Researcher: The target is the DUF3515 domain-containing protein from Wenjunlia vitaminophila.

Target sequence: MLCAVAAPALAGCFPTALEVQPPSPQGPAAELCRALHVALPKTVDGDRARDVEPDSPYTAAWGDPAVVLRCGTELPPVLDPYGDAYDPTTEAVGVEGVDWLPEQEADGVRFTTVGRRALVQVWVPKPPGAEVTAPLVDLATAVRRTVPTRL

Starting minibinder sequence: GDFNIDRVPVYFILVYSNPDLKKVFEEMKKYIDELVKEGVPEEEAERRLEKLFERMKEEYPGVDVERMELLKFLVLFLLRKLFNQ

All structures and binding effects here are model predictions, and experiments might show something different.

What does Arg67→Leu + Lys81→Ser do to the binder?

Modeller: It ranks worse than the start. Arg67, in the binder's fourth helix, hydrogen-bonds to the backbone of target Leu151. Leucine still rests against that residue but cannot make the bond. Ser81 gives up Lys81's faint contact with target Thr89, and binder Leu14 loses target Val114. The start remains the running best.

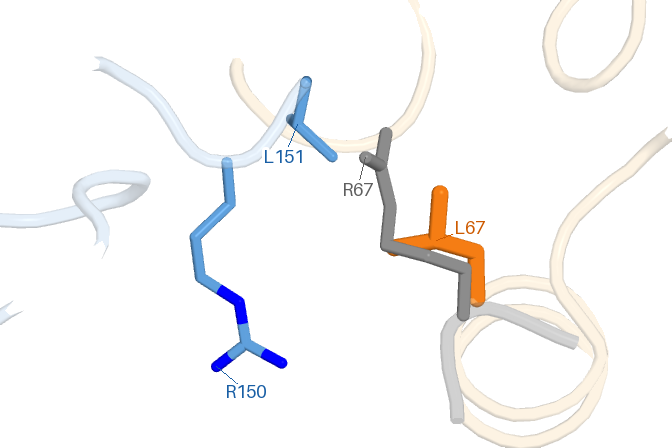
Arg67→Leu beside target Arg150 and Leu151, with the old side chain gray, the new one orange and target residues blue. Dashes in these pictures mark polar contacts in a single prediction; the discussion ignores those that don't recur across predictions.

Researcher: And Ile5→His + Arg67→Val?

Modeller: The modelled interface deteriorates. Val67 loses both the bond and the packing with target Leu151, while His5, in the binder's strand, loses a marginal contact with target Gly94. Both variants so far remove Arg67, which suggests its long, hydrogen-bonding side chain is useful, though neither changes it alone.

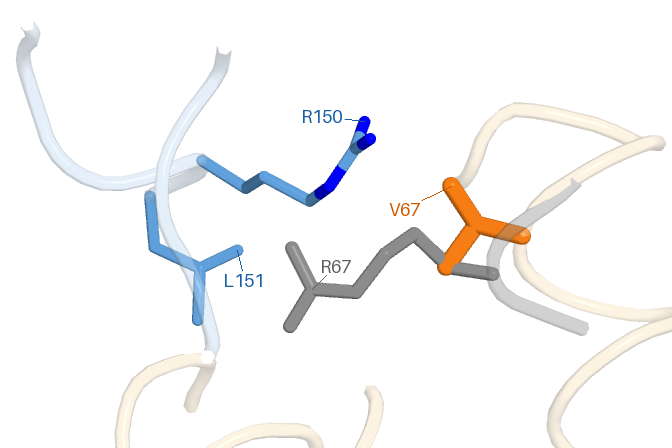
Arg67→Val near target Arg150 and Leu151.

Researcher: How does Asp6→Tyr + Leu74→Ile fare?

Modeller: It is predicted to bind more tightly and becomes the running best. Tyr6 keeps the strand's backbone bond to target Gly94, lays its ring against that glycine and hydrogen-bonds to target Asp99. A neutral donor plausibly suits this acidic neighbor better than another aspartate. Ile74, in the fourth helix, retains contact with target Pro88 but loses the backbone bond to target Tyr86. Elsewhere, binder Phe3 gains target Glu96 and binder Lys81 bonds to target Thr89. The credit belongs to the pair.

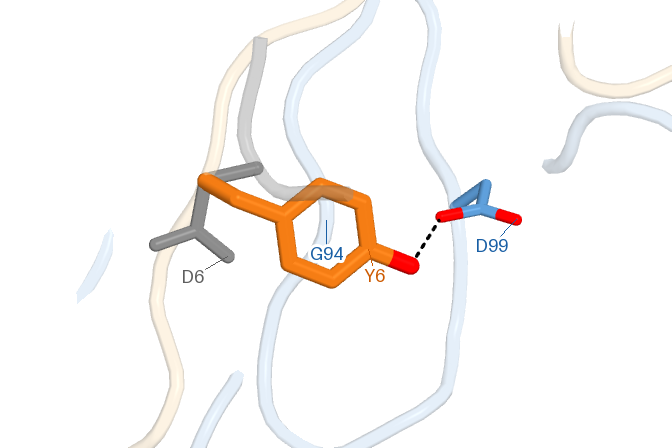
Asp6→Tyr with target Gly94 and Asp99.

Researcher: What about Phe3→Gly + Asn4→Gly in the N-terminal loop?

Modeller: The ranking is essentially unchanged, so neither is kept. Phe3's contacts with target Glu96 and Val137 vanish, while Gly4 preserves backbone pairing with Glu96. These binder side chains appear dispensable.

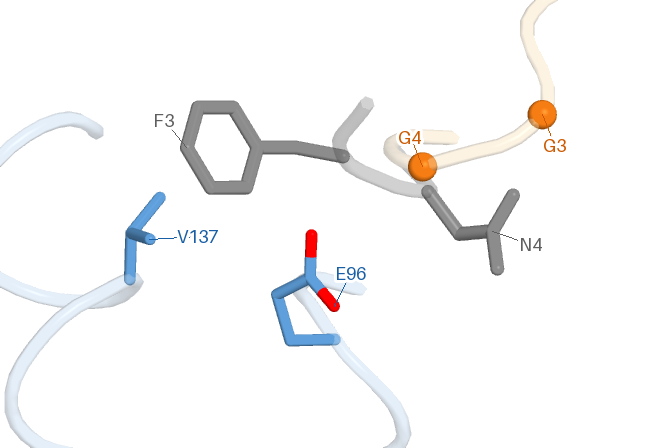
Phe3→Gly + Asn4→Gly near target Glu96 and Val137.

Researcher: What happens with Val8→Leu + Ile13→Val + Ser17→Gln?

Modeller: It ranks far lower, and the binder cannot be placed reliably. In the running best, Val8 pairs its backbone with target Ala92. In the first helix, Ile13 lies against target Asp99 and Val114, and Ser17 grazes target Arg150 and Leu151. Leucine favors strands less than valine does, which might unsettle the pairing, but the cause is unresolved.

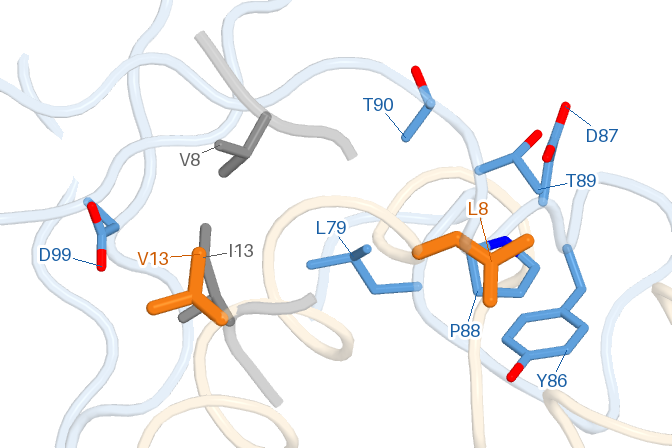
Val8→Leu + Ile13→Val laid onto the earlier pose, with target Leu79, Tyr86 through Thr90, and Asp99.

Researcher: And Gly1→Asn + Phe73→His?

Modeller: It ranks level with the running best and is not adopted. Binder position 1 stays free of the target. In the fourth helix, His73 fits against target Pro81, Tyr82 and Tyr86 as phenylalanine does, and adds a hydrogen bond to Tyr82. Either ring seems to serve.

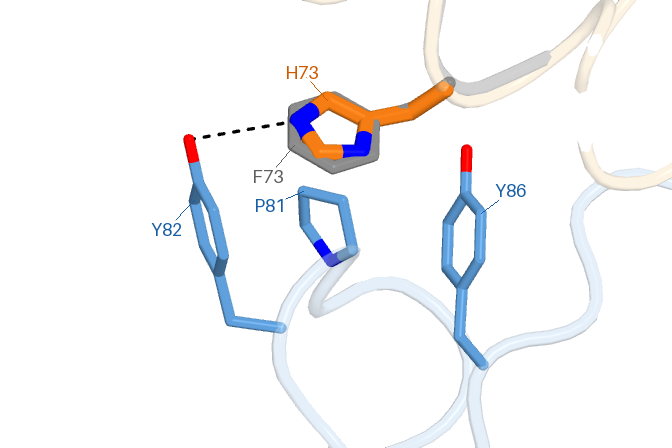
Phe73→His among target Pro81, Tyr82 and Tyr86.

Researcher: What comes of Phe3→Gly + Val10→Ala?

Modeller: Predicted binding holds steady, and the running best stands. Ala10, at the start of the first helix, loses valine's packing with target Leu79, Thr90 and Val114 but keeps the backbone bonds to target Pro88 and Thr90. Those bonds may matter more than the side chain. Gly3 only brushes target Glu96.

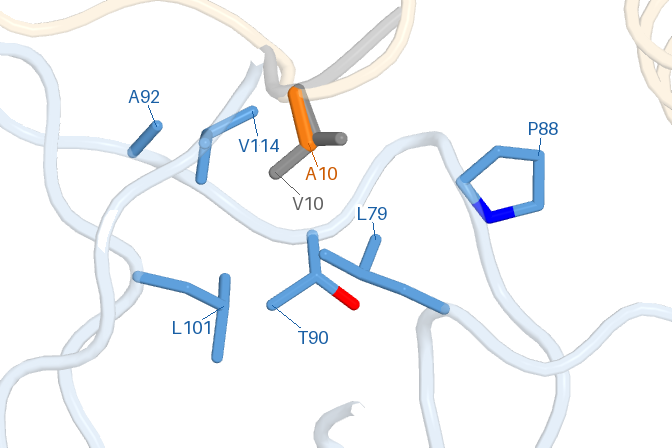
Val10→Ala with target Leu79, Pro88, Thr90 and Val114.

Researcher: How about Phe3→Gly + Ile13→Val + Phe73→His?

Modeller: Again the rank hardly moves, and nothing is carried forward. Gly3 sheds the ring's contacts, Val13 still reaches target Asp99 and Val114, and His73 bonds to target Tyr82. Since Val13 is tolerated here, the earlier collapse more likely involves Leu8 or Gln17.

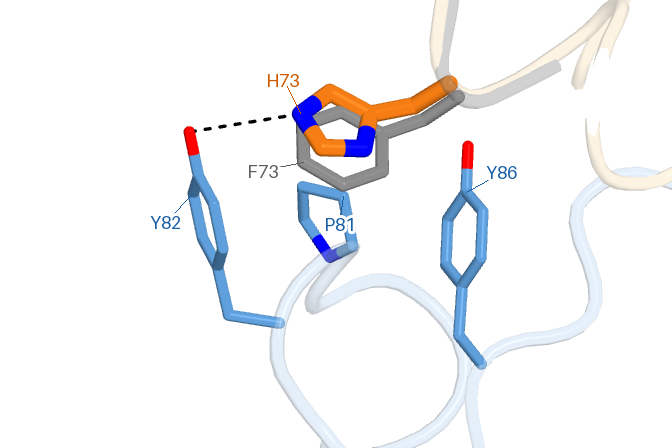
Phe73→His beside target Pro81, Tyr82 and Tyr86.

Researcher: What does Arg7→Glu + Leu14→Ala + Phe73→Leu do?

Modeller: It is computed to be strongly unfavorable, with no dependable binding arrangement. Arg7, in the binder's strand, forms a salt bridge with target Glu91 and lies against target Val93, so glutamate would bring like charges together. Ala14 shortens the first-helix side chain that meets target Val114, and Leu73 removes the ring beside the target's tyrosines. Any of these could contribute.

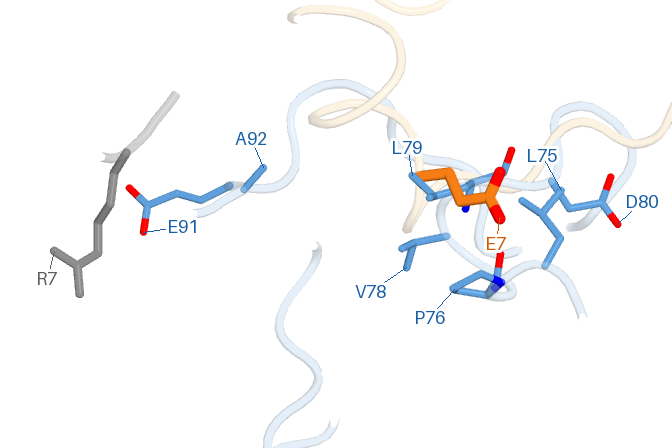
Arg7→Glu laid onto the earlier pose, with target Leu79, Asp80, Glu91 and Ala92.

Researcher: And Asn4→Leu + Ile13→Arg?

Modeller: The pair is predicted to bind more weakly. Leu4 preserves the backbone bonds to target Glu96. Arg13 gains a salt bridge with target Asp99, but both it and binder Leu14 lose target Val114. The new charge pair may not repay the lost hydrophobic contact.

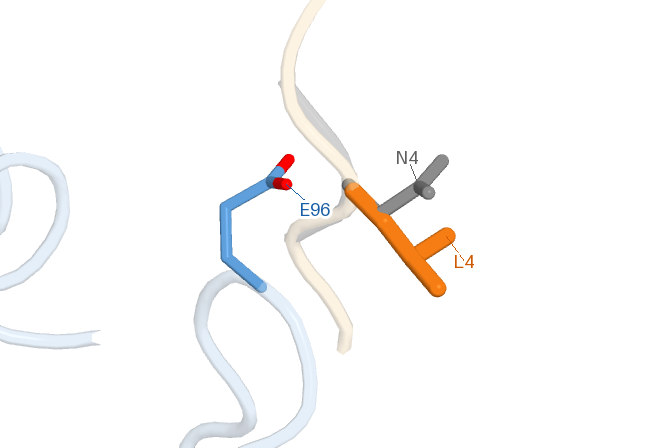
Asn4→Leu next to target Glu96.

Researcher: Where does Asn4→Gly + Leu70→Glu + Phe73→His land?

Modeller: The modelled interface improves, making this the running best. Leu70, in the fourth helix, has no lasting target contact in the previous design, whereas Glu70 forms a salt bridge with target Arg150. It may also offset the positive charge of binder Arg67, now near that arginine. His73 bonds to target Tyr82, and Gly4 loses its bonds to target Glu96. Gly4 and His73 each appear in earlier neutral variants, so Glu70 is the likeliest contributor, though it is not isolated.

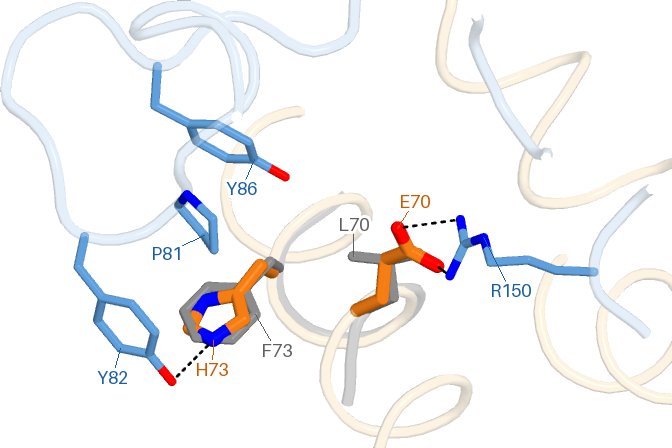
Leu70→Glu + Phe73→His with target Pro81, Tyr82, Tyr86 and Arg150.

Researcher: What about Pro9→Val + Asn18→Phe + His73→Gln?

Modeller: This ranks much worse, and the binder's position becomes uncertain. Pro9 sits against target Thr89 where the strand meets the first helix, and its rigidity may shape that junction. Gln73 removes the ring facing target Pro81, Tyr82 and Tyr86, while Phe18 adds bulk to a loop that only skims target Leu151. Their effects cannot be separated.

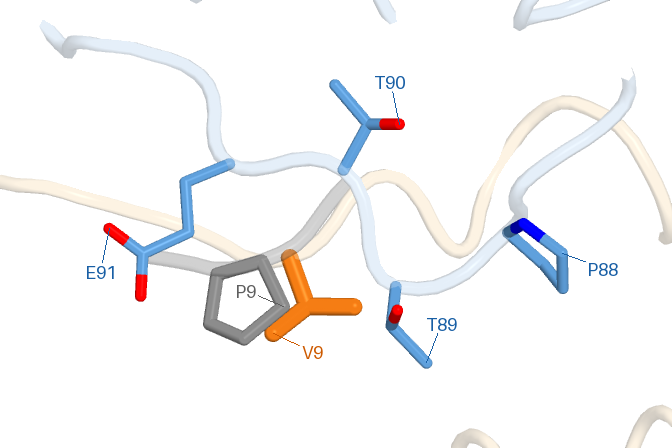
Pro9→Val with target Pro88, Thr89, Thr90 and Glu91.

Researcher: And Gly1→Asn + Val10→Ala?

Modeller: The computed effect is neutral, leaving the running best in place. Asn1 makes no stable contact, and Ala10 again gives up packing while holding its backbone bonds to target Pro88 and Thr90. Binder Ile74 gains a backbone bond to target Tyr86.

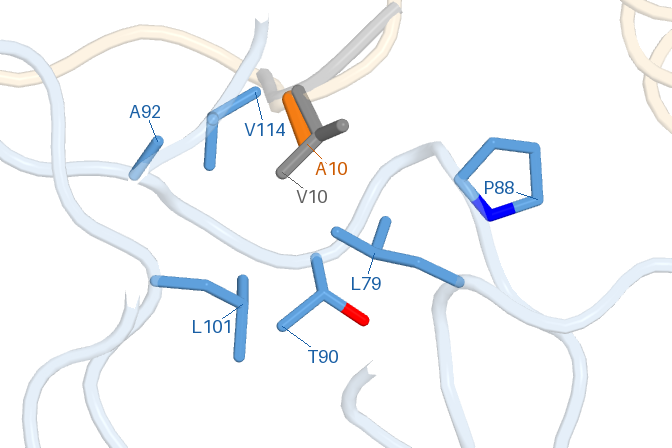
Val10→Ala near target Leu79, Pro88, Thr90 and Val114.

Researcher: How does Gly1→Asn + Val10→Ala + Ile13→Val compare?

Modeller: It also ranks about even and is set aside. Asn1 and Ala10 behave as before, and Val13 maintains contact with target Asp99 and Val114. The binder's first helix apparently tolerates both smaller side chains together.

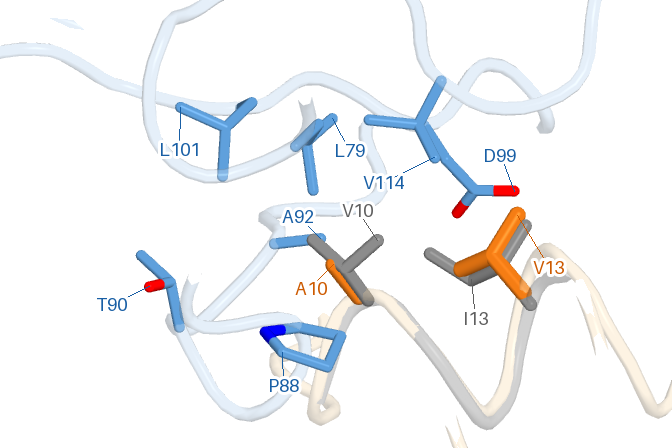
Val10→Ala + Ile13→Val with target Leu79, Thr90, Asp99 and Val114.

Researcher: What is the effect of Gly1→Asn + Tyr16→Arg + Val24→Ala?

Modeller: The modelled interface is no better or worse, so the running best stays. Arg16, in the first helix, makes a salt bridge with target Asp99 where tyrosine has no regular contact. Binder positions 1 and 24, the latter in the second helix, remain uninvolved. The contacts do not explain why the bridge brings no gain.

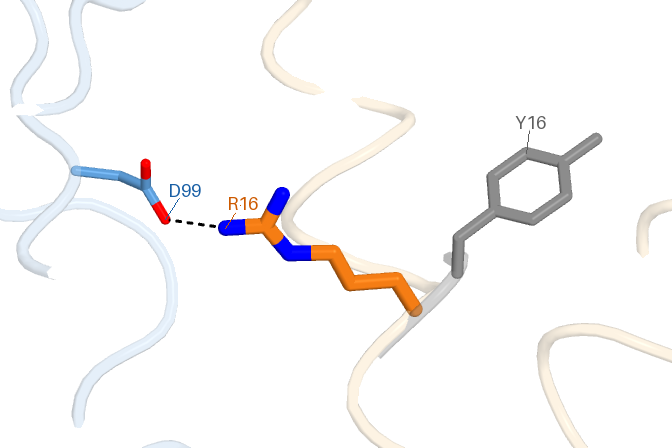
Tyr16→Arg beside target Asp99.

Researcher: And Arg7→Asn + Ile13→Arg + Leu14→Met?

Modeller: That is predicted to bind far more weakly. Asn7 still touches target Glu91 but loses the salt bridge and the contact with target Val93. Arg13 bridges to target Asp99, yet neither it nor Met14 holds target Val114. The drop exceeds that of the earlier Arg13 variant, suggesting an added cost at binder position 7 or 14.

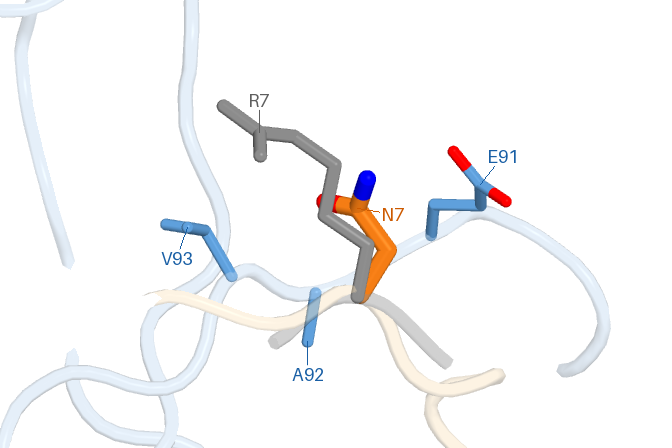
Arg7→Asn with target Glu91, Ala92 and Val93.

Researcher: What does Pro9→Ala + Arg67→Met + Glu70→Gln give?

Modeller: The ranking falls much lower, with no trustworthy placement of the binder. Ala9 removes the proline beside target Thr89, Met67 cannot make arginine's bond to the backbone of target Leu151, and Gln70 lacks the charge to pair with target Arg150. Both variants that replace Pro9 lose their placement, but each carries other suspects.

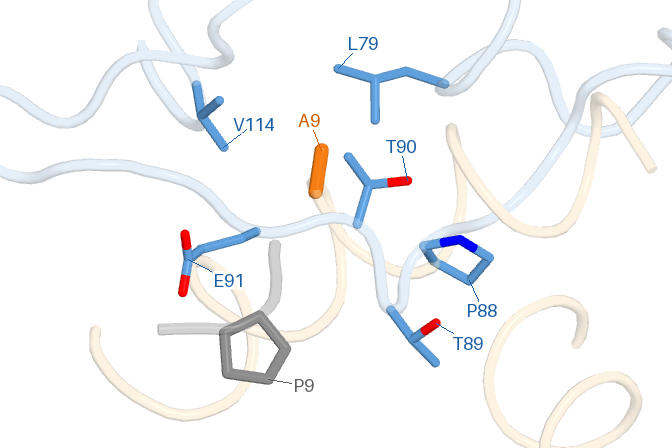
Pro9→Ala laid onto the earlier pose, with target Pro88, Thr89, Thr90 and Glu91.

Researcher: Which design is best overall?

Modeller: The one carrying Asn4→Gly + Asp6→Tyr + Leu70→Glu + Phe73→His + Leu74→Ile. It ranks higher than the start, and its interface is predicted with confidence.

Final sequence: GDFGIYRVPVYFILVYSNPDLKKVFEEMKKYIDELVKEGVPEEEAERRLEKLFERMKEEYPGVDVERMEELKHIVLFLLRKLFNQ

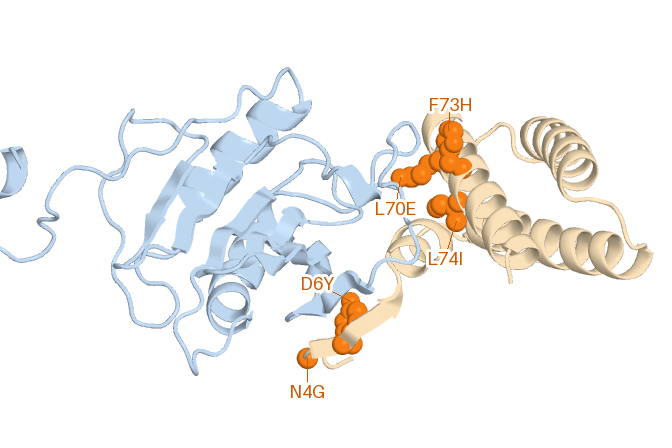
The final complex, with the target pale blue, the binder pale orange and side chains that differ from the start as orange spheres.

Researcher: What does this target want from a binder?

Modeller: The predictions favor backbone pairing from binder positions 6, 8, 10 and 11 to the target's stretch from Pro88 to Gly94. Along it, they favor tyrosine at 6 to reach target Asp99, arginine at 7 for target Glu91, and retaining Val8 and Pro9. Binder positions 13 and 14 suit branched hydrophobic side chains against target Val114.

In the fourth helix, they favor Arg67 bonding to target Leu151, an acid at 70 facing target Arg150, and an aromatic ring at 73 against target Pro81, Tyr82 and Tyr86. Binder Ile74 and Phe77 cover target Pro88, though Phe77, like Tyr11, is never varied. Binder positions 1, 3 and 4 appear permissive, and 10 accepts alanine.

With the caution that every mutation comes in combination, the predictions argue against replacing Arg7, Pro9 or Arg67, removing the ring at 73, or trading contact with target Val114 for a salt bridge.